Side-chain substitutions in an antibody Fv against a DUF473 domain-containing protein

A site built mostly from β-strands, with nonpolar and charged side chains close together, asks a binder to cover the former without leaving the latter short of polar partners. The target here, a DUF473 domain-containing protein from Methanococcaceae, presents such a site to an antibody Fv. All structures and effects on binding come from computational prediction, not laboratory measurement.

Target sequence: MKVVVLTGIAPEGISKLVNNHLYTFNLKNFTNIIAITSSLDIGDFVFLTEMPKEDTIPGTEGVIAQIKSLKIVTQKEKLPYNEETEYVIAKIQLEVVGYGACVEIMDSKELLPITATVKINSIYN

Starting Fv: VH: QVQLQQWGAGLLKPSETLSLTCAVYGGSLSGVLWSWIRQPPGKGLEWIGEIAQSGVTNYNPSLKSRVTISVDTSKNQFSLKLSSVTAADTAVYYCARGVFYELVSAIVNWGQGTLVTVSS VL: DVVMTQSPLSLPVTPGEPASISCRSSQSYPEDSPLIPIDWYLQKPGQSPQLLIYLASNRASGVPDRFSGSGSGTDFTLKISRVEAEDVGVYYCMQNLLGQSTFGQGTKVEIK

This is the structural model for those sequences.
């Protein structure tokens, strides 16, 4: 099965997901925002790794989770001289499924999310 | 429709290396797992190992020290080598294609089988 | 290593009657597991094996609906609701995970 790989995920967030079985990530980086807005829906599996995109290769191990909730939030931030900017936060609630490895990596352009064929090695109990 | 055609030497002496090749027609090597399974005459199926087009492999622990599975993407083929054969390695050998259903694979396409006999 | 144990090893049947084959796994897959990686295969006489059931209970493409799979924990069952003459052969259960793929011993089904 081909799944979206969420790369560069903080080890602390992965630990919370594994320990609590359910965890909501707040994602701000461009690649993850693109993945969530164009490629992911509730019920989809995702593969999480702390490895950066460029270090994610066949054999990379990680956590497999299922999307339970997905929400895009726009926030405003005030800047000096009465200026404002808007930015996007993707809130993705994940439930842990198990542990597995990337079997094949779909090559992608630098700013786009990785898609991989993933095989599960163990199911979380 | 994906079809698998396999070939290799059918008669070996003890200590030789078994070498079989499987050609894939009607599909690419990517997105699936390519496996070898064997069946001694009159006995059950034994999984030998698997390979992805990327080169990622998994082998049956009881055979791992003697098994090498390889892929040749330019020929759309994958192969099995089993070193130091004995009479216990006499079997019909199948190449196969594992299709992913969710996060696991099931073996959907099987080659015709090749009987390999190891003489005494 | 995971061990798959089938029973019975030999199953004589009468056409039109139901048949049931059991498979026990040394590794447990509880009912609430997200995936149950148990497959069933049929090898008809003189043929290569063919997939019948994947993920414990899903019929493969082209498999008649008289075949059904069920189970969780360590116990899995293949049922044939009404056996036909073409159903003879050896049935194998299998657990197929990355680096842990194991067949059962096989159950030979034949007409009485």
């Amino acid at each position: 099965m081909k799944v979206v790989v969420l790369t560069g995920i903080a080890p602390e967030g992965i630990s919370k997901l594994v320990n609590n079985h359910l965890y909501t990530f707040n994602l701000k980086n461009f690649t993850n925002i693109i993945a969530i807005t164009s490629s992911l829906d509730i019920g989809d599996f995702v593969f999480l790794t702390e490895m950066p995109k460029e270090d994610t290769i066949p054999g990379t191990e990680g956590v497999i989770a299922q999307i339970k909730s997905l929400k895009i939030v726009t926030q405003k931030e005030k800047l000096p001289y009465n200026e404002e900017t808007e930015y996007v936060i993707a809130k993705i609630q994940l439930e842990v499924v198990g542990y597995g490895a990337c079997v094949e990596i779909m090559d992608s352009k630098e700013l786009l999310p990785i898609t991989a064929t993933v095989k599960i090695n163990s199911i979380y109990n | 429709q994906v079809q698998l055609q396999q070939w290799g030497a059918g008669l070996l002496k003890p200590s030789e290396t078994l070498s079989l090749t499987c050609a894939v027609y009607g599909g690419s090597l990517s997105g699936v797992l390519w496996s070898w399974i064997r069946q001694p005459p009159g006995k059950g199926l034994e999984w030998i190992g698997e390979i992805a087009q990327s080169g990622v492999t998994n082998y049956n622990p009881s055979l791992k020290s003697r098994v090498t599975i390889s892929v040749d993407t330019s020929k759309n083929q994958f192969s099995l080598k089993l070193s130091s054969v004995t009479a216990a390695d006499t079997a019909v050998y199948y190449c196969a294609r594992g299709v992913f259903y969710e996060l696991v694979s099931a073996i959907v396409n099987w080659g015709q089988g090749t009987l390999v006999t190891v003489s005494s | 290593d995971v061990v798959m144990t089938q029973s019975p090893l030999s199953l004589p049947v009468t056409p039109g009657e139901p048949a049931s084959i059991s498979c026990r796994s040394s590794q447990s897959y509880p009912e609430d597991s997200p995936l149950i990686p148990i497959d069933w295969y049929l090898q008809k006489p003189g043929q290569s094996p063919q997939l019948l059931i994947y993920l414990a209970s899903n019929r493969a493409s082209g498999v008649p609906d008289r075949f059904s799979g069920s189970g969780s924990g360590t116990d899995f069952t293949l049922k044939i609701s009404r056996v036909e003459a073409e159903d003879v052969g050896v049935y194998y259960c299998m657990q197929n995970l990355l680096g842990q793929s194991t067949f059962g011993q096989g159950t030979k089904v034949e007409i009485k």

HC and LC denote the binder's heavy and light chains, each numbered sequentially. In the starting model, HC E50 forms a salt bridge with target K119, against which HC L33, HC F100 and LC L98 also rest. HC L103 lies against target F45, I64 and I120 and pairs with the I120 backbone. Each trial is compared with the parent sequence, the best design up to that point.

As a result of G to D at HC position 31 and P to L at LC position 34, the first trial loses predicted affinity. In the parent, the HC G31 backbone hydrogen-bonds to target E104, and LC P34 touches target V97. The variant has no reliable modelled pose, and neither substitution can be singled out. Both are dropped.

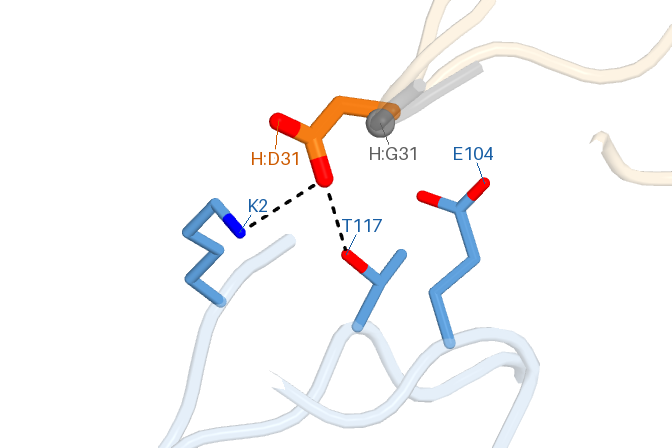
G to D at HC position 31 near target K2, E104 and T117, with the old side chain gray, the new one orange and target residues blue. In every panel, a dashed line is a polar contact in that particular model; the description keeps to bonds found in a majority of the models.

The next trial, V to Y at HC position 56 with G to A at HC position 98, stabilizes the modelled complex. HC V56 rests on target P58, whereas the tyrosine reaches target V103. HC F100 also gains V103, and LC L35 gains target I123. Better nonpolar coverage is a plausible cause, although HC position 98, which has no consistent target contact in either form, may contribute indirectly. Both substitutions enter the parent sequence.

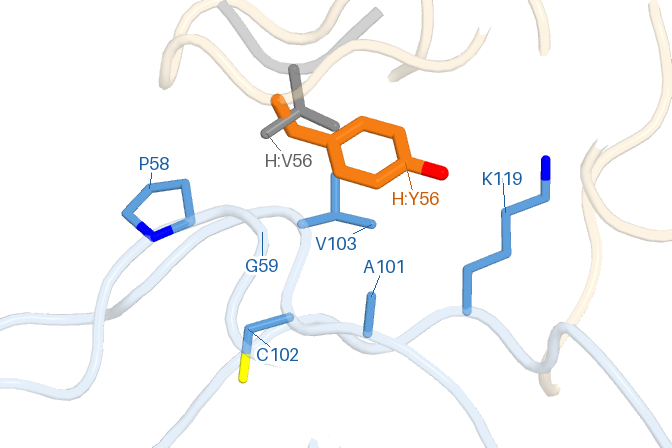
V to Y at HC position 56, with target P58, G59, V103 and nearby residues.

The binder with L to I at HC position 103 is a predicted hit comparable to the parent. Isoleucine keeps target I64, I120 and the backbone pairing, while exchanging target M1 for F45. Nearby, LC N96 gains a hydrogen bond to target K119, and HC E102 loses its backbone bond to M1. These exchanges appear to balance, and leucine stays.

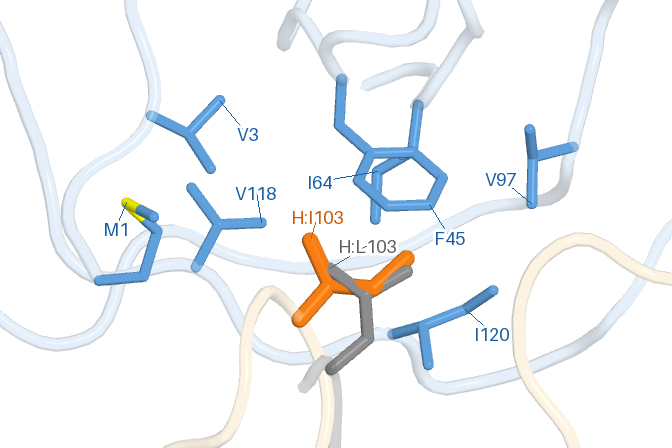
L to I at HC position 103 among target M1, F45, I64 and I120.

For S to Y at HC position 54 with L to Q at LC position 97, the computed binding call is a large loss. HC S54 fits against target P58 and E104 and hydrogen-bonds to the target V103 backbone, while LC L97 touches target I120. No dependable pose emerges. Crowding by tyrosine or the added polarity of glutamine could be responsible, and neither is kept.

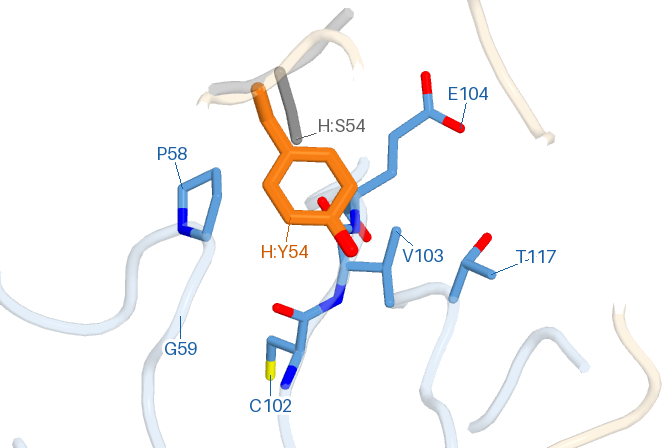
S to Y at HC position 54, overlaid on the parent pose beside target P58, V103 and E104.

With S to N at HC position 54 alone, predicted affinity falls sharply. The model again finds no convincing pose. Asparagine can donate a hydrogen bond, but its longer amide probably cannot match the geometry of the serine hydroxyl at the target V103 backbone. Serine remains.

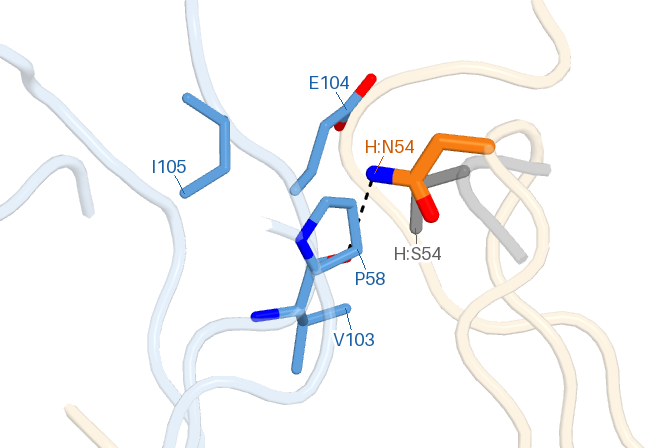
S to N at HC position 54 beside target P58, V103 and E104.

Combining L to V at HC position 103 with N to V at LC position 96 is predicted to stabilize the complex. The shorter HC side chain gives up target M1 for V118 and retains I64, I120 and the backbone pairing. LC position 96 only grazes target K119 in either form. Elsewhere, HC Y56 extends over target P58 and G59, and HC S30 hydrogen-bonds to target E104, although contacts with M1 and I123 from other binder residues lapse. The interface may settle more favorably, but the credit cannot be divided. Both are carried forward.

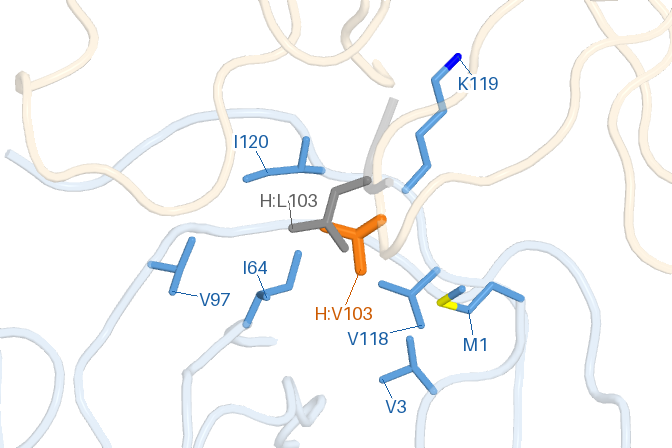
L to V at HC position 103 among target I64, V118 and I120.

T to A at HC position 57 yields a stronger predicted hit than the parent. Neither residue consistently touches the target, and the only contact changes are losses, between HC S54 and target E104 and between the HC V103 side chain and target I120. The contacts do not explain the gain. Alanine joins the parent sequence.

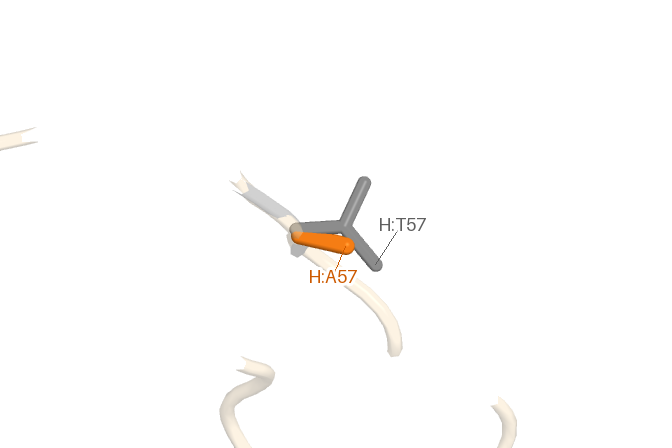
T to A at HC position 57, with no target residue close enough to draw.

The predicted call for A to I at HC position 52 with S to T at LC position 33 is a large loss. Isoleucine adds target E104 to alanine's contact with target V103, and threonine sits more firmly on target I123. However, HC S54 loses both target P58 and its bond to the V103 backbone, and HC F100 loses V103. The extra bulk may displace these neighbors, though it is not tested alone. The pair is discarded.

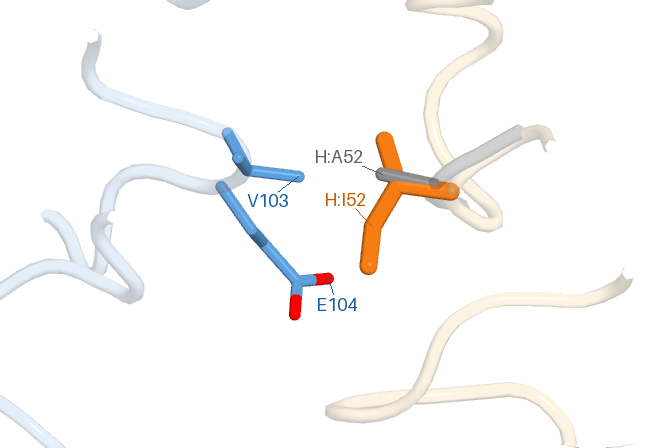
A to I at HC position 52 beside target V103 and E104.

As a result of G to D at HC position 31, now on its own, predicted affinity is neither gained nor lost. Aspartate preserves the backbone bond to target E104, touches target M1 and K2, and hydrogen-bonds to the M1 backbone and target T117. HC F100 meanwhile loses target V103 and V118, which may offset those additions. This tolerance casts suspicion on LC L34 in the first trial, although that parent was different. Glycine stays.

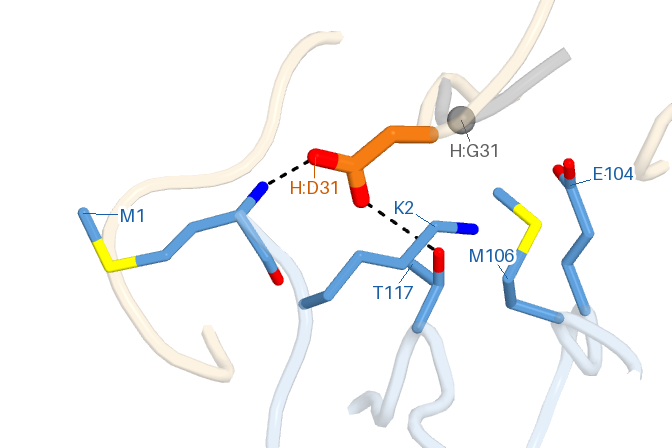
G to D at HC position 31 near target M1, K2, E104 and T117.

Pairing S to N at HC position 30 with S to I at HC position 54 greatly destabilizes the predicted complex. HC S30 only brushes target E104 and M106, whereas HC S54 supplies the hydroxyl that bonds to the target V103 backbone. No reliable pose is available, but removal of that hydroxyl is the likelier cause, given the earlier asparagine result. The parent is unchanged.

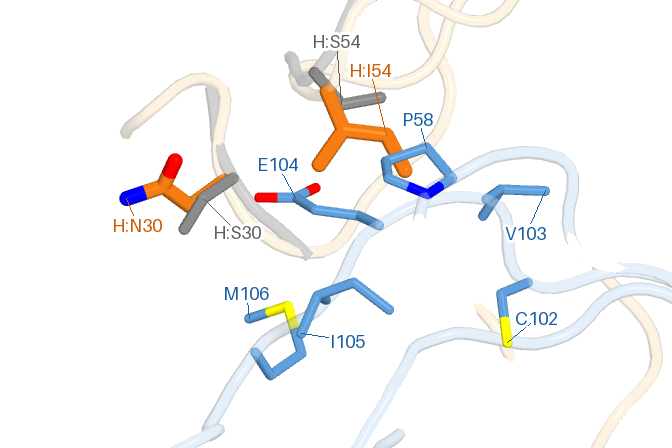
S to I at HC position 54 and S to N at HC position 30, overlaid on the parent pose near target P58, V103, E104 and M106.

The binder with E to I at HC position 50 and S to P at HC position 54 is a far weaker predicted hit. Isoleucine cannot form the salt bridge to target K119, and proline cannot donate a hydrogen bond to the target V103 backbone. The pose is uncertain and either loss might suffice, so the value of the salt bridge is not isolated. Neither is retained.

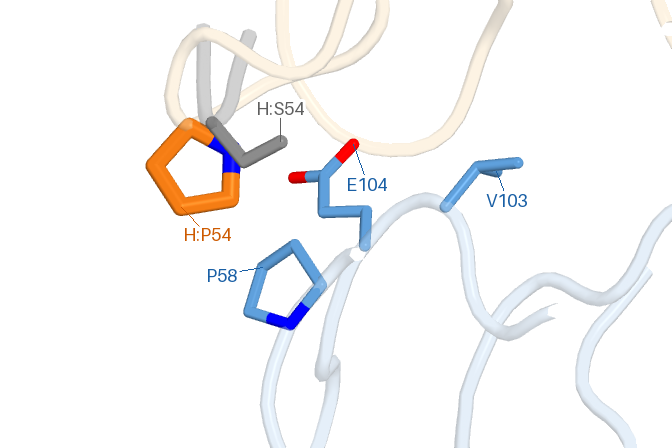
S to P at HC position 54, overlaid on the parent pose by target P58, V103 and E104.

For F to R at HC position 100, the modelled binding call is a large loss. The phenyl ring lies against target M1, V103, T117, V118 and K119, and the variant has no credible pose. Arginine presumably covers this surface poorly and brings a positive charge close to the lysine. Phenylalanine is kept.

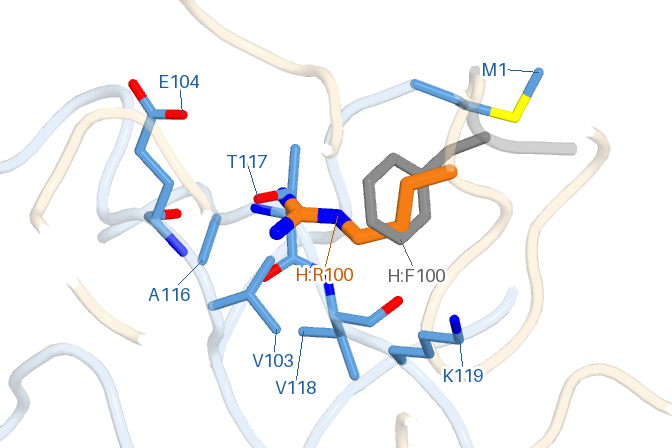
F to R at HC position 100, overlaid on the parent pose among target M1, V103, T117, V118 and K119.

Following V to E at HC position 103 and S to D at HC position 105, much predicted affinity is lost. Glutamate keeps valine's contacts and adds target V3 and F45, while aspartate turns serine's hydrogen bond with target K119 into a salt bridge. The cost of placing a carboxylate among nonpolar residues may outweigh these additions, but aspartate could also contribute. Both are dropped.

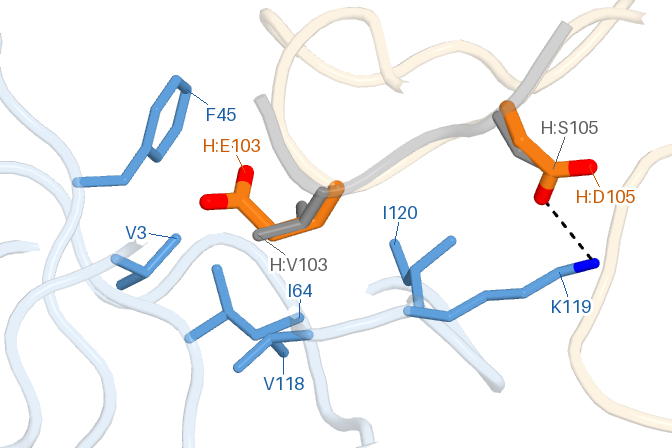
V to E at HC position 103 and S to D at HC position 105, with target V3, F45, I64, V118, K119 and I120.

G to T at HC position 31 with Y to D at LC position 29 strongly destabilizes the modelled complex. Threonine touches target K2 but lacks the backbone bond to target E104. LC Y29 covers target I123, which aspartate scarcely reaches, and the bond from HC S105 to target K119 also disappears. Lost hydrogen bonding and lost aromatic cover are both plausible causes. Neither substitution is kept.

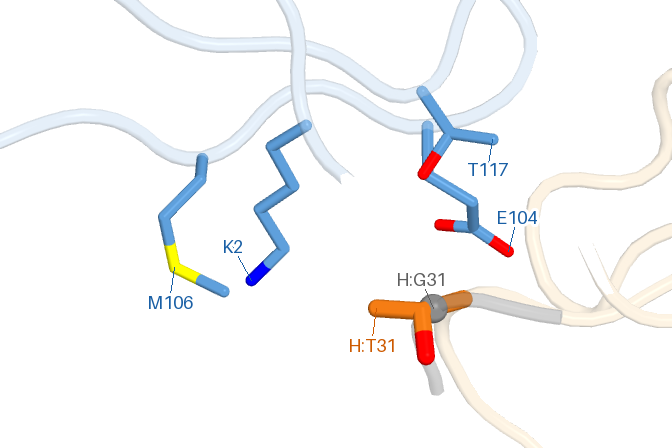
G to T at HC position 31 near target K2, E104, M106 and T117.

V to I at HC position 103 with V to L at LC position 96 gives a weaker predicted hit. Isoleucine keeps target I64 and the backbone pairing but trades target V118 for F45 and I120, and HC F100 also loses V118. LC position 96 remains marginal to the interface. Reduced coverage of V118 may matter, though the two enlargements are not separated. Both valines stay.

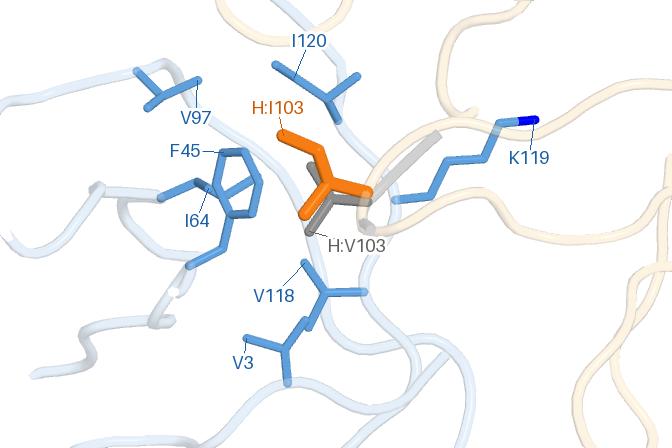
V to I at HC position 103 among target F45, I64, V118 and I120.

The best design carries Y56, A57, A98 and V103 in the HC and V96 in the LC. It has a confidently modelled interface and is predicted to bind far better than the starting Fv.

Final Fv: VH: QVQLQQWGAGLLKPSETLSLTCAVYGGSLSGVLWSWIRQPPGKGLEWIGEIAQSGYANYNPSLKSRVTISVDTSKNQFSLKLSSVTAADTAVYYCARAVFYEVVSAIVNWGQGTLVTVSS VL: DVVMTQSPLSLPVTPGEPASISCRSSQSYPEDSPLIPIDWYLQKPGQSPQLLIYLASNRASGVPDRFSGSGSGTDFTLKISRVEAEDVGVYYCMQVLLGQSTFGQGTKVEIK

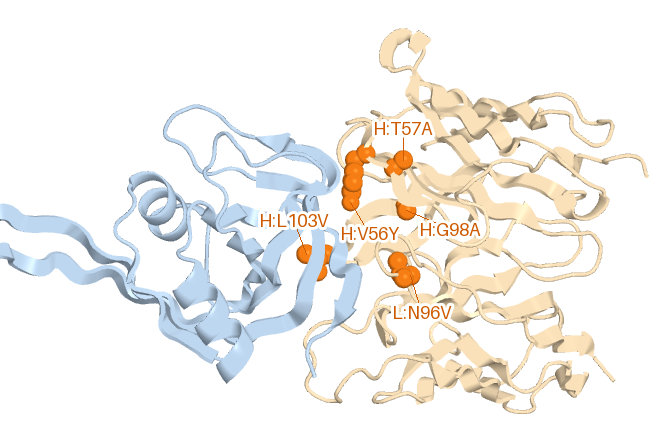
The final complex, with the target pale blue, the binder pale orange and side chains that differ from the start as orange spheres.

The predictions favor a small hydroxyl at HC position 54 for the target V103 backbone and a phenyl ring at HC position 100 between target V103 and K119, the two requirements best supported by single substitutions. They also favor an aliphatic residue at HC position 103, facing target I64 and V118 and paired with the I120 backbone, and alanine at HC position 57 for reasons that remain unclear. Evidence from paired substitutions supports valine at both HC position 103 and LC position 96, tyrosine at HC position 56 over target P58, G59 and V103, a small residue at HC position 52, HC E50 opposite target K119, and LC Y29 on target I123. HC position 31 accepts glycine or aspartate, both of which keep the backbone bond to target E104. The predictions disfavor replacing HC S54, adding bulk that disturbs it, and placing charge at HC position 100 or, less certainly, 103, even when new contacts appear.